The binder covers a mostly helical face of a Holliday junction resolvase, a DNA-cutting enzyme of homologous recombination, along with the strands and loops beside that face. The surface mixes charged side chains with small polar and nonpolar ones, and the binder is a nanobody that reaches it with all three CDRs and part of its framework.

Target sequence: MANPNKRKGTSWETDVRNYLRGKGCDVEALRQLGSLDEGDMVVRSVDGVRFVIEAKNTKRLEIPRYLNEATTECALYASNRGLENSDVFPIAVVKARGKGVEEGWVVFRLEDFAELLNRK

Starting nanobody: QVQLQESGGGLVQAGGSLRLSCAASGTISSINTIGWYRQAPGKERELVAGIYSDGYTRYADSVKSRFTISRDNAKNTVYLQMNSLKPEDTAVYYCAALTPTSRFTLYWGQGTQVTVSS

Backbone model:
């Protein structure tokens, strides 16, 4: 037992952010103060579409609650910046228990996914 | 669509209580989330409490155990019971509702002032 950095792992949010940045994605960490509840981070596609991410690592999968939270946060994010709803998409990024960060799940509501597919 | 009317703000001494009300026009079942936000002078607006259509509630850490959000479907009204008020709770309190219109649409009330004196 000689490694002074043998501490608990990084948070799921940090793992997601680092993974996406390591893949070359344009990721902005959102403010960690409680004054704005705008989600954990924003990822921008090359087309300028913004994905407002709520990162979830919980014992029980509660997908409807995760998506309700993500949608609420995305709406506040867009409202605070005067963005059009067509330019922002709420997603939840959920830890798959016992798997690496790359096996995490990206969860959309079907309506948001359909809007994304029809975007141009 | 959704219109929100807030009431119940005012001046109160530290340690006191207030109950804010937010009356929503339209059907409560078409609202995904309704919640309370606050903005103190020179600060950004922050979440205080939210209640989802399934009854799940969420609170800011700074108000947990002191504030309770509740809903009365018969009156289409959401309440924020604020107990053990502190000067730091001084702010304009806004009611907000999130609907599924256009994937999501956020509606805001006009705000009600809460002032907590020491």
């Amino acid at each position: 037992m000689a490694n002074p950095n043998k501490r608990k792992g990084t948070s799921w949010e940090t793992d997601v952010r680092n993974y996406l940045r390591g893949k070359g994605c344009d990721v902005e960490a959102l403010r960690q103060l409680g004054s704005l509840d705008e989600g954990d981070m924003v990822v921008r596609s090359v087309d300028g579409v913004r994905f407002v991410i709520e990162a979830k690592n919980t014992k029980r999968l509660e997908i409807p609650r995760y998506l309700n939270e993500a949608t609420t946060e995305c709406a506040l994010y867009a409202s605070n910046r005067g963005l059009e709803n067509s330019d922002v998409f709420p997603i939840a990024v959920v830890k798959a228990r016992g798997k690496g960060v790359e096996e995490g799940w990206v969860v959309f509501r079907l309506e948001d996914f359909a809007e994304l597919l029809n975007r141009k | 669509q959704v219109q929100l009317q807030e009431s119940g703000g005012g001046l109160v001494q530290a340690g006191g209580s207030l109950r804010l009300s937010c009356a929503a026009s339209g059907t409560i079942s078409s609202i995904n989330t309704i919640g309370w936000y606050r903005q103190a002078p020179g600060k950004e607006r922050e979440l205080v409490a939210g209640i989802y259509s399934d009854g799940y509630t969420r609170y800011a850490d700074s108000v947990k155990s002191r504030f309770t959000i509740s809903r009365d479907n018969a009156k289409n009204t959401v309440y924020l019971q604020m107990n053990s008020l502190k000067p730091e709770d001084t702010a304009v309190y806004y009611c907000a509702a999130l609907t599924p219109t256009s994937r999501f649409t956020l509606y805001w009330g006009q705000g009600t002032q809460v002032t907590v004196s020491s």

Residues are numbered sequentially along each chain, not by an antibody scheme. Every structure and outcome here is a computational prediction, judged at the interface, and none is measured. Each mutant changes the nanobody and is compared with the baseline, the best design up to that point.

The first mutant is Phe104Tyr in CDR3. The phenylalanine lies against the target's Thr71, Cys74, Ala75, Asn85, Val88 and Pro90, and its backbone hydrogen-bonds to Asn85. The mutant ranks worse. Tyrosine gains a hydrogen bond to the target's Asp112 but gives up Thr71 and the backbone bond, so the hydroxyl may pull the ring into a less favorable position in this setting.

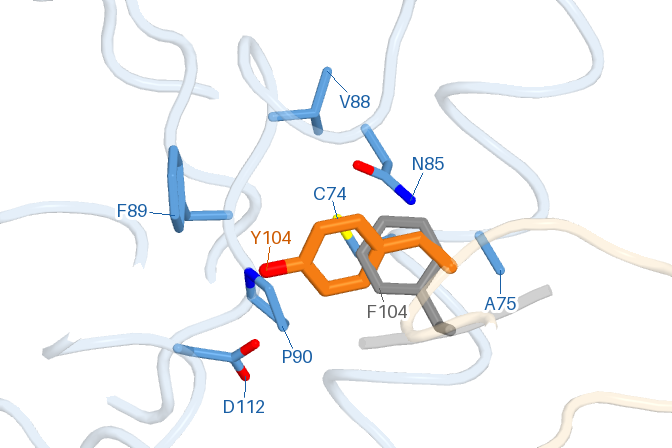
Phe104Tyr near the target's Cys74, Asn85 and Asp112, with the old side chain gray, the new one orange and target residues blue. Throughout, dashed lines are the polar contacts of just the one model drawn; a bond that most other predictions lack is treated as absent in the text.

Next come Pro100Val and Leu106Tyr, both in CDR3, where the proline only grazes the target's Glu111 and the leucine rests on its Ala75. Together they are expected to hurt. Valine makes no more contact than proline. Tyr106 reaches the target's Leu76, but the nanobody's Trp108 loses that same residue, and its Leu47 and Arg103 lose some packing too. The larger ring may simply displace existing contacts.

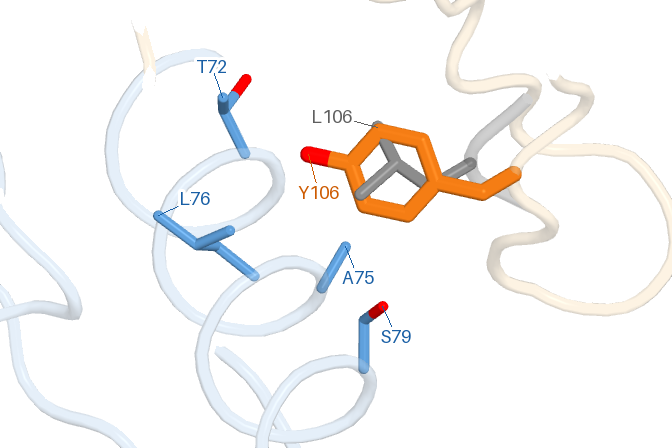
Leu106Tyr beside the target's Thr72, Ala75 and Leu76.

Tyr52Asp and Phe104Ala replace two aromatics: the CDR2 tyrosine that covers the target's Asn68 and Glu69, and the CDR3 ring in the pocket around its Cys74. The result is a far poorer predicted binder, with no reliable pose to inspect. Plausibly alanine leaves the pocket empty while aspartate brings negative charge close to Glu69, but the two effects cannot be separated.

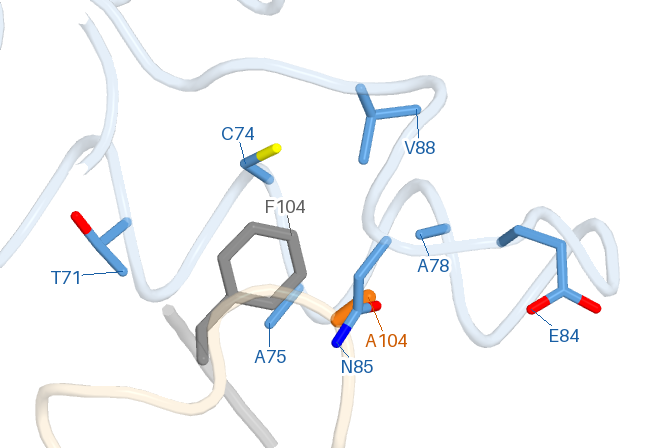
Phe104Ala laid onto the baseline's pose, among the target's Cys74, Ala75, Asn85 and Val88.

Another mutant pairs Pro100Leu with Phe104Tyr, replacing the proline that skims the target's Glu111 and the phenylalanine that sits between its Thr71 and Pro90. This one is predicted to stabilize the complex and becomes the baseline. Leu100 leans on the target's Arg109, while Tyr104 now keeps Thr71 and the Asn85 backbone bond and adds a hydrogen bond to the backbone of Val88. The nanobody's Arg103 also gains a backbone bond to the target's Glu111. Since tyrosine alone ranks worse, leucine seems to make the difference, perhaps by adding packing and letting the loop settle differently.

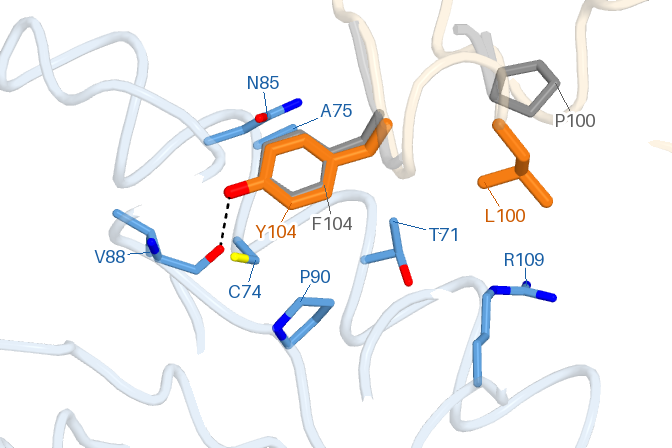
Pro100Leu and Phe104Tyr with the target's Arg109, Thr71, Asn85 and Val88.

Asp54Glu and Arg103Asn alter two charged positions. In CDR2, Asp54 forms a salt bridge with the target's Arg65. In CDR3, Arg103 forms one with the target's Asp112, hydrogen-bonds to the backbone of Asn85 and Val88, and lies along Phe89, Glu111 and Glu115. The pair ranks far worse. Glu54 trades the salt bridge for a hydrogen bond to the target's Asn68, and Asn103 scarcely reaches Asn85 and Glu115. Losing both charge pairs is the likely cost.

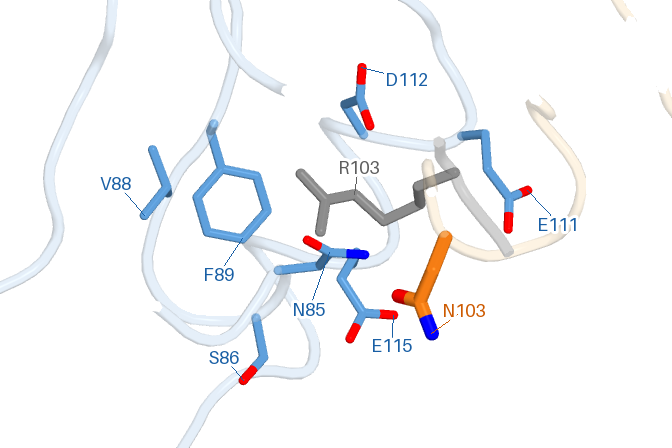
Arg103Asn among the target's Asn85, Phe89, Asp112 and Glu115.

Arg103Asn appears again with Tyr56Phe, which removes the hydroxyl from a CDR2 ring resting on the target's Arg65. These changes are expected to hurt badly. Phe56 still lies on Arg65, and Asn103 makes some hydrogen bonds, but the bridge to the target's Asp112 is gone, as is the backbone bond from the nanobody's Ser102 to the target's Asn85. Suspicion falls on the short, neutral asparagine, though it is not tested alone.

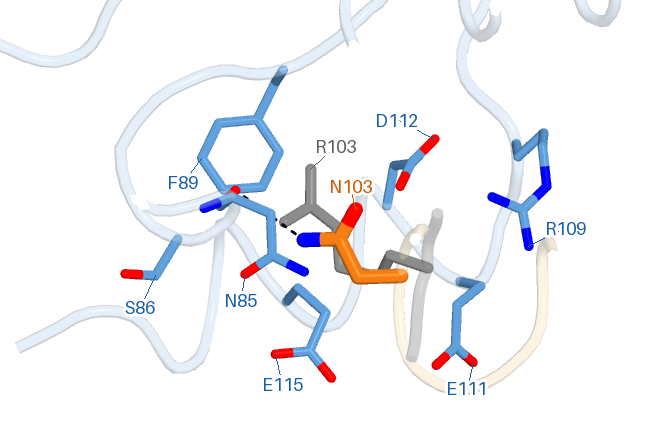
Arg103Asn with the target's Asn85, Arg109, Glu111 and Asp112.

Asp54Gln and Leu100Gln put glutamine in place of the aspartate paired with the target's Arg65 and the leucine touching its Arg109. The prediction is a strongly destabilized complex, and no trustworthy pose emerges. Removing a charge pair and a nonpolar contact at once could account for it, but there are no contacts to confirm that.

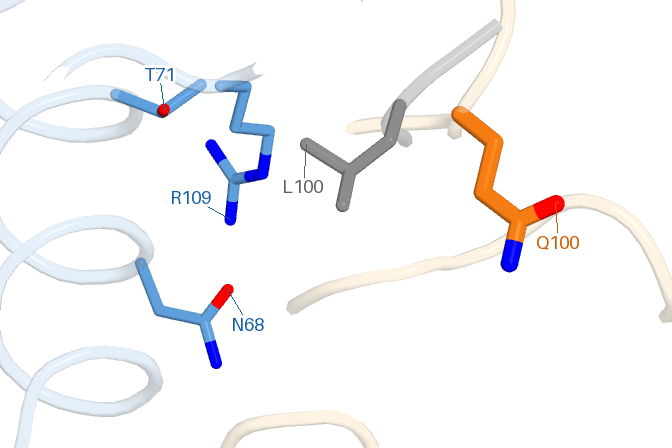
Leu100Gln near the target's Asn68, Thr71 and Arg109.

Arg103Leu, on its own, swaps out the arginine that runs from the target's Asn85 backbone to its Asp112. It is a poorer predicted binder. Leucine touches the target's Asn85, Ser86 and Glu115, and the nanobody's Leu100 and Ser102 find backbone bonds to the target's Arg109, but the salt bridge and the arginine's hydrogen bonds disappear. This acidic patch apparently wants more than nonpolar bulk.

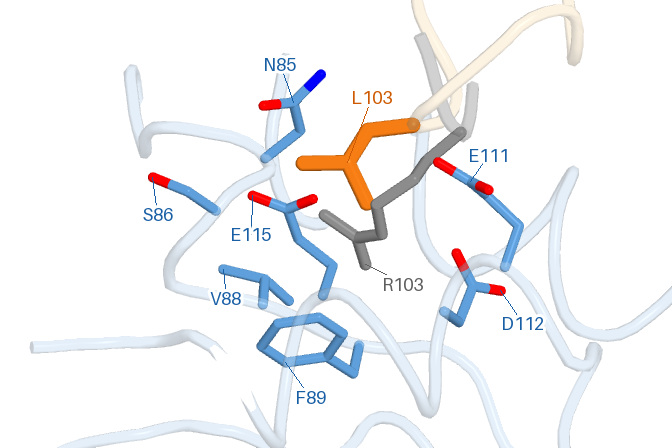
Arg103Leu beside the target's Asn85, Ser86, Asp112 and Glu115.

In the Arg58Thr and Leu100Tyr mutant, the outgoing CDR2 arginine bridges to the target's Glu73 and contacts its Glu69 and Leu36 backbone, while the leucine lies on its Arg109. The combination ranks worse. Tyr100 hydrogen-bonds to Arg109 and reaches Thr71, but Thr58 has no lasting contact with the target. The lost positive charge may outweigh anything the tyrosine adds.

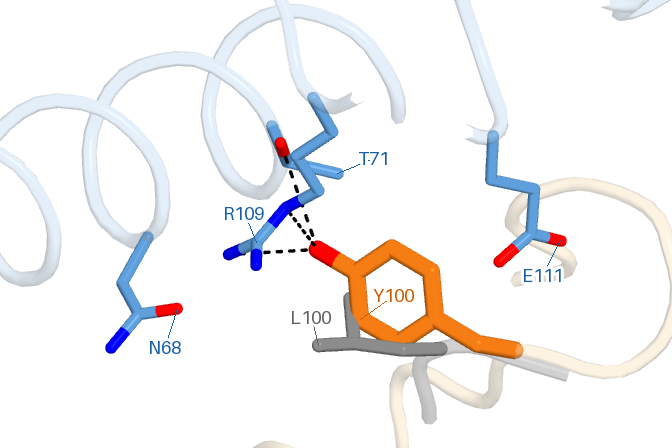
Leu100Tyr with the target's Thr71, Arg109 and Glu111.

Asp54Glu with Arg103Lys keeps both charges while reshaping the partners of the target's Arg65 and Asp112. This is expected to hurt. Lysine retains the hydrogen bonds to the target's Asn85 and Val88 backbone but makes no salt bridge, and Glu54 again turns to Asn68. The drop is smaller than with Asp54Glu and Arg103Asn, suggesting that a long cation partly substitutes for arginine, although geometry seems to matter as well as charge.

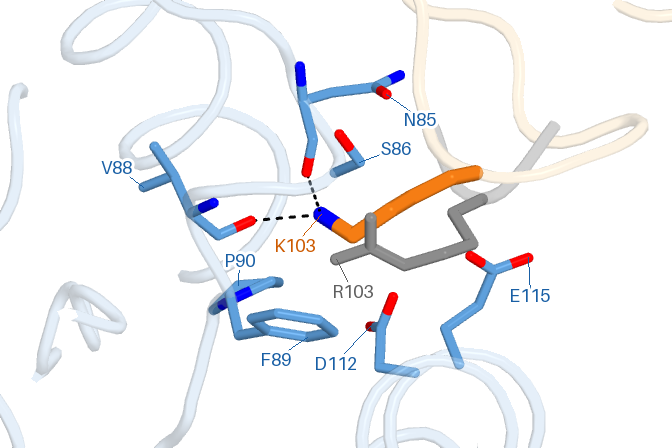
Arg103Lys near the target's Asn85, Val88, Phe89 and Asp112.

Leu98Val shortens a CDR3 side chain that sits on the target's Thr71 and Thr72. It gives a better predicted binder and is carried forward. Valine contacts Thr72 and Ala75, the nanobody's Asn32 now meets the target's Asn68, and Tyr104 packs against the target's Val88, though Arg103 loses its backbone bond to Glu111. A smaller side chain probably lets the loops lie closer to the helix.

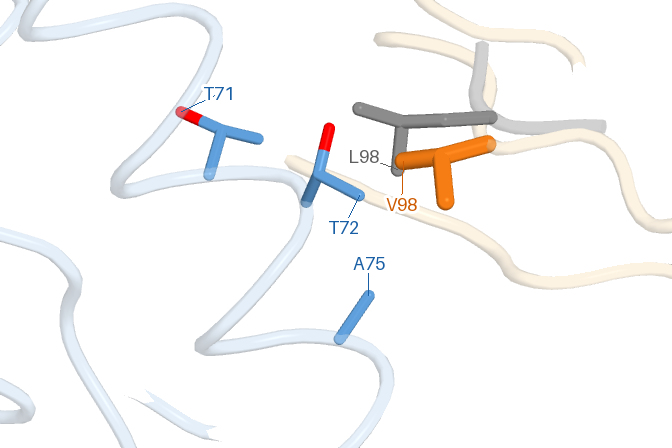
Leu98Val against the target's Thr71, Thr72 and Ala75.

Tyr52Val, Ser53Arg and Tyr104Met come as a set. Tyr52 covers the target's Asn68 and Glu69, Ser53 just brushes Asn68, and Tyr104 fills the pocket by Cys74. The mutant ranks far worse. Val52 keeps only Asn68, Arg53 finds no stable partner, and Met104 misses Thr71 and Pro90. CDR1 packing and the Asp54 salt bridge also go, so the damage looks widespread and cannot be pinned on one change.

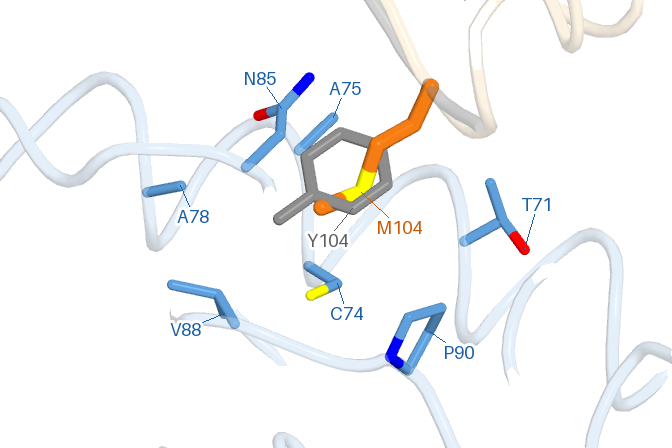
Tyr104Met among the target's Thr71, Cys74, Val88 and Pro90.

Arg58Lys and Tyr104Gly change the arginine that now bridges the target's Asp37 and Glu73, and the ring lodged among its Cys74, Ala75 and Pro90. They are predicted to destabilize the complex severely. Lys58 holds only Asp37, glycine hardly meets Thr71 and Ala75, and the nanobody's Leu100 and Leu106 lose their packing. An empty pocket and a more flexible CDR3 are the likely problems.

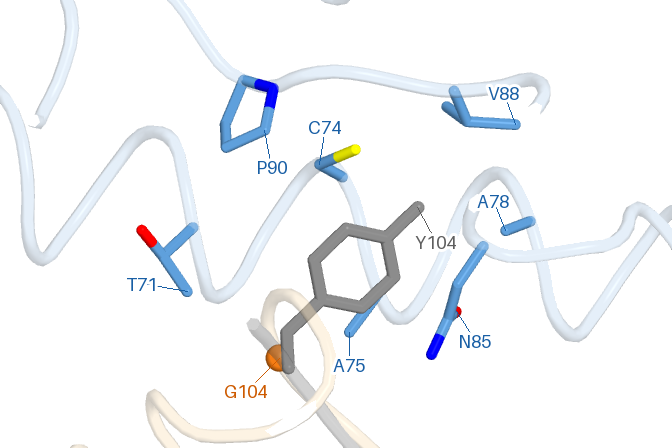
Tyr104Gly with the target's Thr71, Ala75, Asn85 and Pro90.

Arg58Lys is then made alone, at the same contact with the target's Asp37 and Glu73. It ranks about level with the baseline, which stays. Lysine forms both salt bridges, so either cation appears to serve here. That points to glycine as the main cause of the previous result.

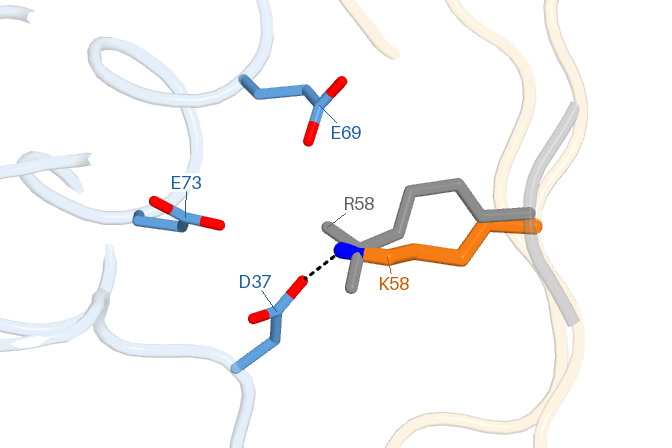
Arg58Lys among the target's Asp37, Glu69 and Glu73.

Tyr104Gln substitutes an amide for the ring that contacts the target's Cys74, Asn85, Val88 and their neighbors. It is a much poorer predicted binder. Glutamine keeps the backbone bond to Asn85 and touches Thr71, Ala75 and Pro90, but loses Cys74 and Val88, and the nanobody's Asn32, Leu100 and Ser102 also lose contacts. A slim polar chain seems a poor fit for this largely nonpolar pocket.

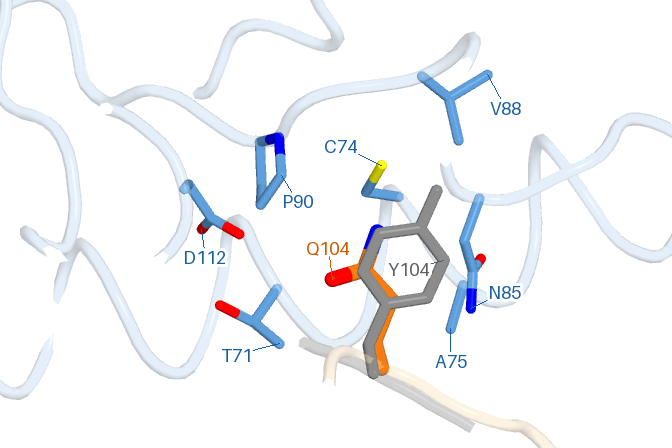
Tyr104Gln near the target's Cys74, Ala75, Val88 and Pro90.

Asn32Ile and Thr33Ser in CDR1 are combined with Tyr104Trp. Asn32 and Thr33 pack against and hydrogen-bond to the target's Asn68 and Thr72, respectively, while Tyr104 occupies the pocket. The set is expected to help, and all three changes join the baseline. Ile32 spans the target's Asn68 and Thr71, Ser33 preserves the Thr72 bond, and Trp104 extends to Ala78. The nanobody's Ser53 also gains a hydrogen bond to the target's Asn68. Broader nonpolar contact may explain the gain, but this mutant alone cannot assign the credit.

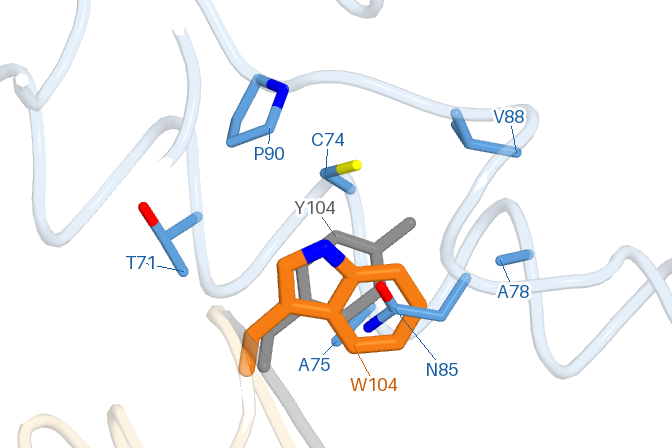
Tyr104Trp with the target's Cys74, Ala75, Ala78 and Pro90.

Trp104Phe shrinks the ring that stretches from the target's Thr71 to its Ala78 and Pro90. It is expected to make little difference, and tryptophan is kept. Phenylalanine also reaches Ala78 and exchanges Thr71 for Val88. Either ring seems adequate, which hints that the CDR1 changes contribute to the preceding gain.

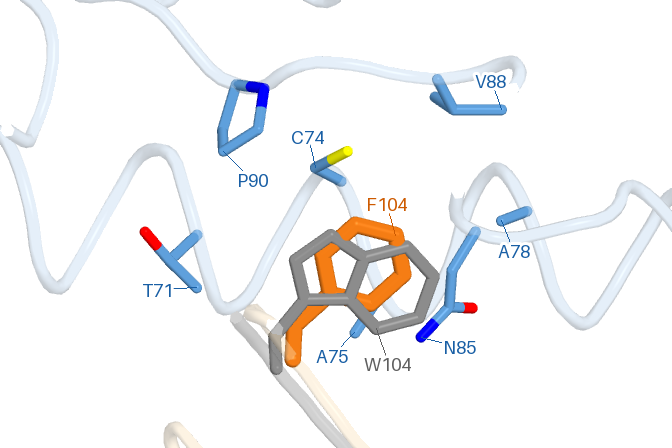
Trp104Phe among the target's Thr71, Cys74, Ala78 and Val88.

Tyr52Phe and Tyr59Phe remove two CDR2 hydroxyls. Tyr52 lies over the target's Asn68, Glu69 and Thr72, whereas Tyr59 has no consistent contact. Predicted binding is essentially unchanged, so the baseline stands. Phe52 covers the same residues and Phe59 stays clear of the target, suggesting that the ring does the work at position 52.

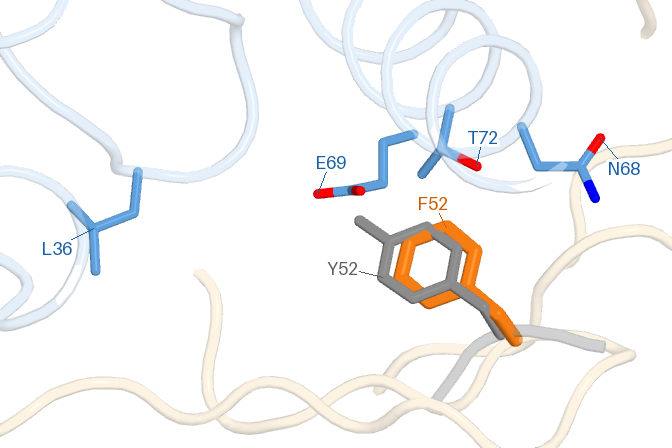
Tyr52Phe over the target's Asn68, Glu69 and Thr72.

The best design overall carries Asn32Ile, Thr33Ser, Leu98Val, Pro100Leu and Phe104Trp. It ranks far better than the starting nanobody, and its interface is predicted with confidence.

Final nanobody: QVQLQESGGGLVQAGGSLRLSCAASGTISSIISIGWYRQAPGKERELVAGIYSDGYTRYADSVKSRFTISRDNAKNTVYLQMNSLKPEDTAVYYCAAVTLTSRWTLYWGQGTQVTVSS

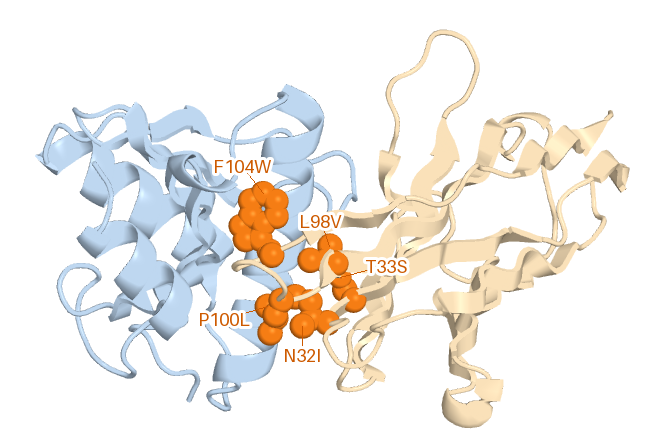
The whole final complex, with the target pale blue, the binder pale orange and side chains that differ from the start as orange spheres.

For this target, the predictions favor a CDR3 anchored by two adjacent residues. Position 104 wants an aromatic ring in the pocket formed by the target's Cys74, Ala75, Asn85 and Pro90, with tryptophan and phenylalanine comparable and tyrosine dependent on its neighbors. Position 103 wants arginine, which can pair with the target's Asp112 while bonding to the backbone of Asn85 and Val88. Around them, the favored residues are a compact valine at 98, leucine at 100 against the target's Arg109 and, less certainly, isoleucine at 32 and serine at 33 along the helix.

In CDR2, the predictions support an aromatic at 52, aspartate at 54 facing the target's Arg65, and arginine or lysine at 58 facing its Asp37, Glu69 and Glu73, though much of that evidence comes from combined changes. Avoid small or flexible polar residues at 104, any replacement of Arg103 like those tried here, and changes that break the CDR2 salt bridges.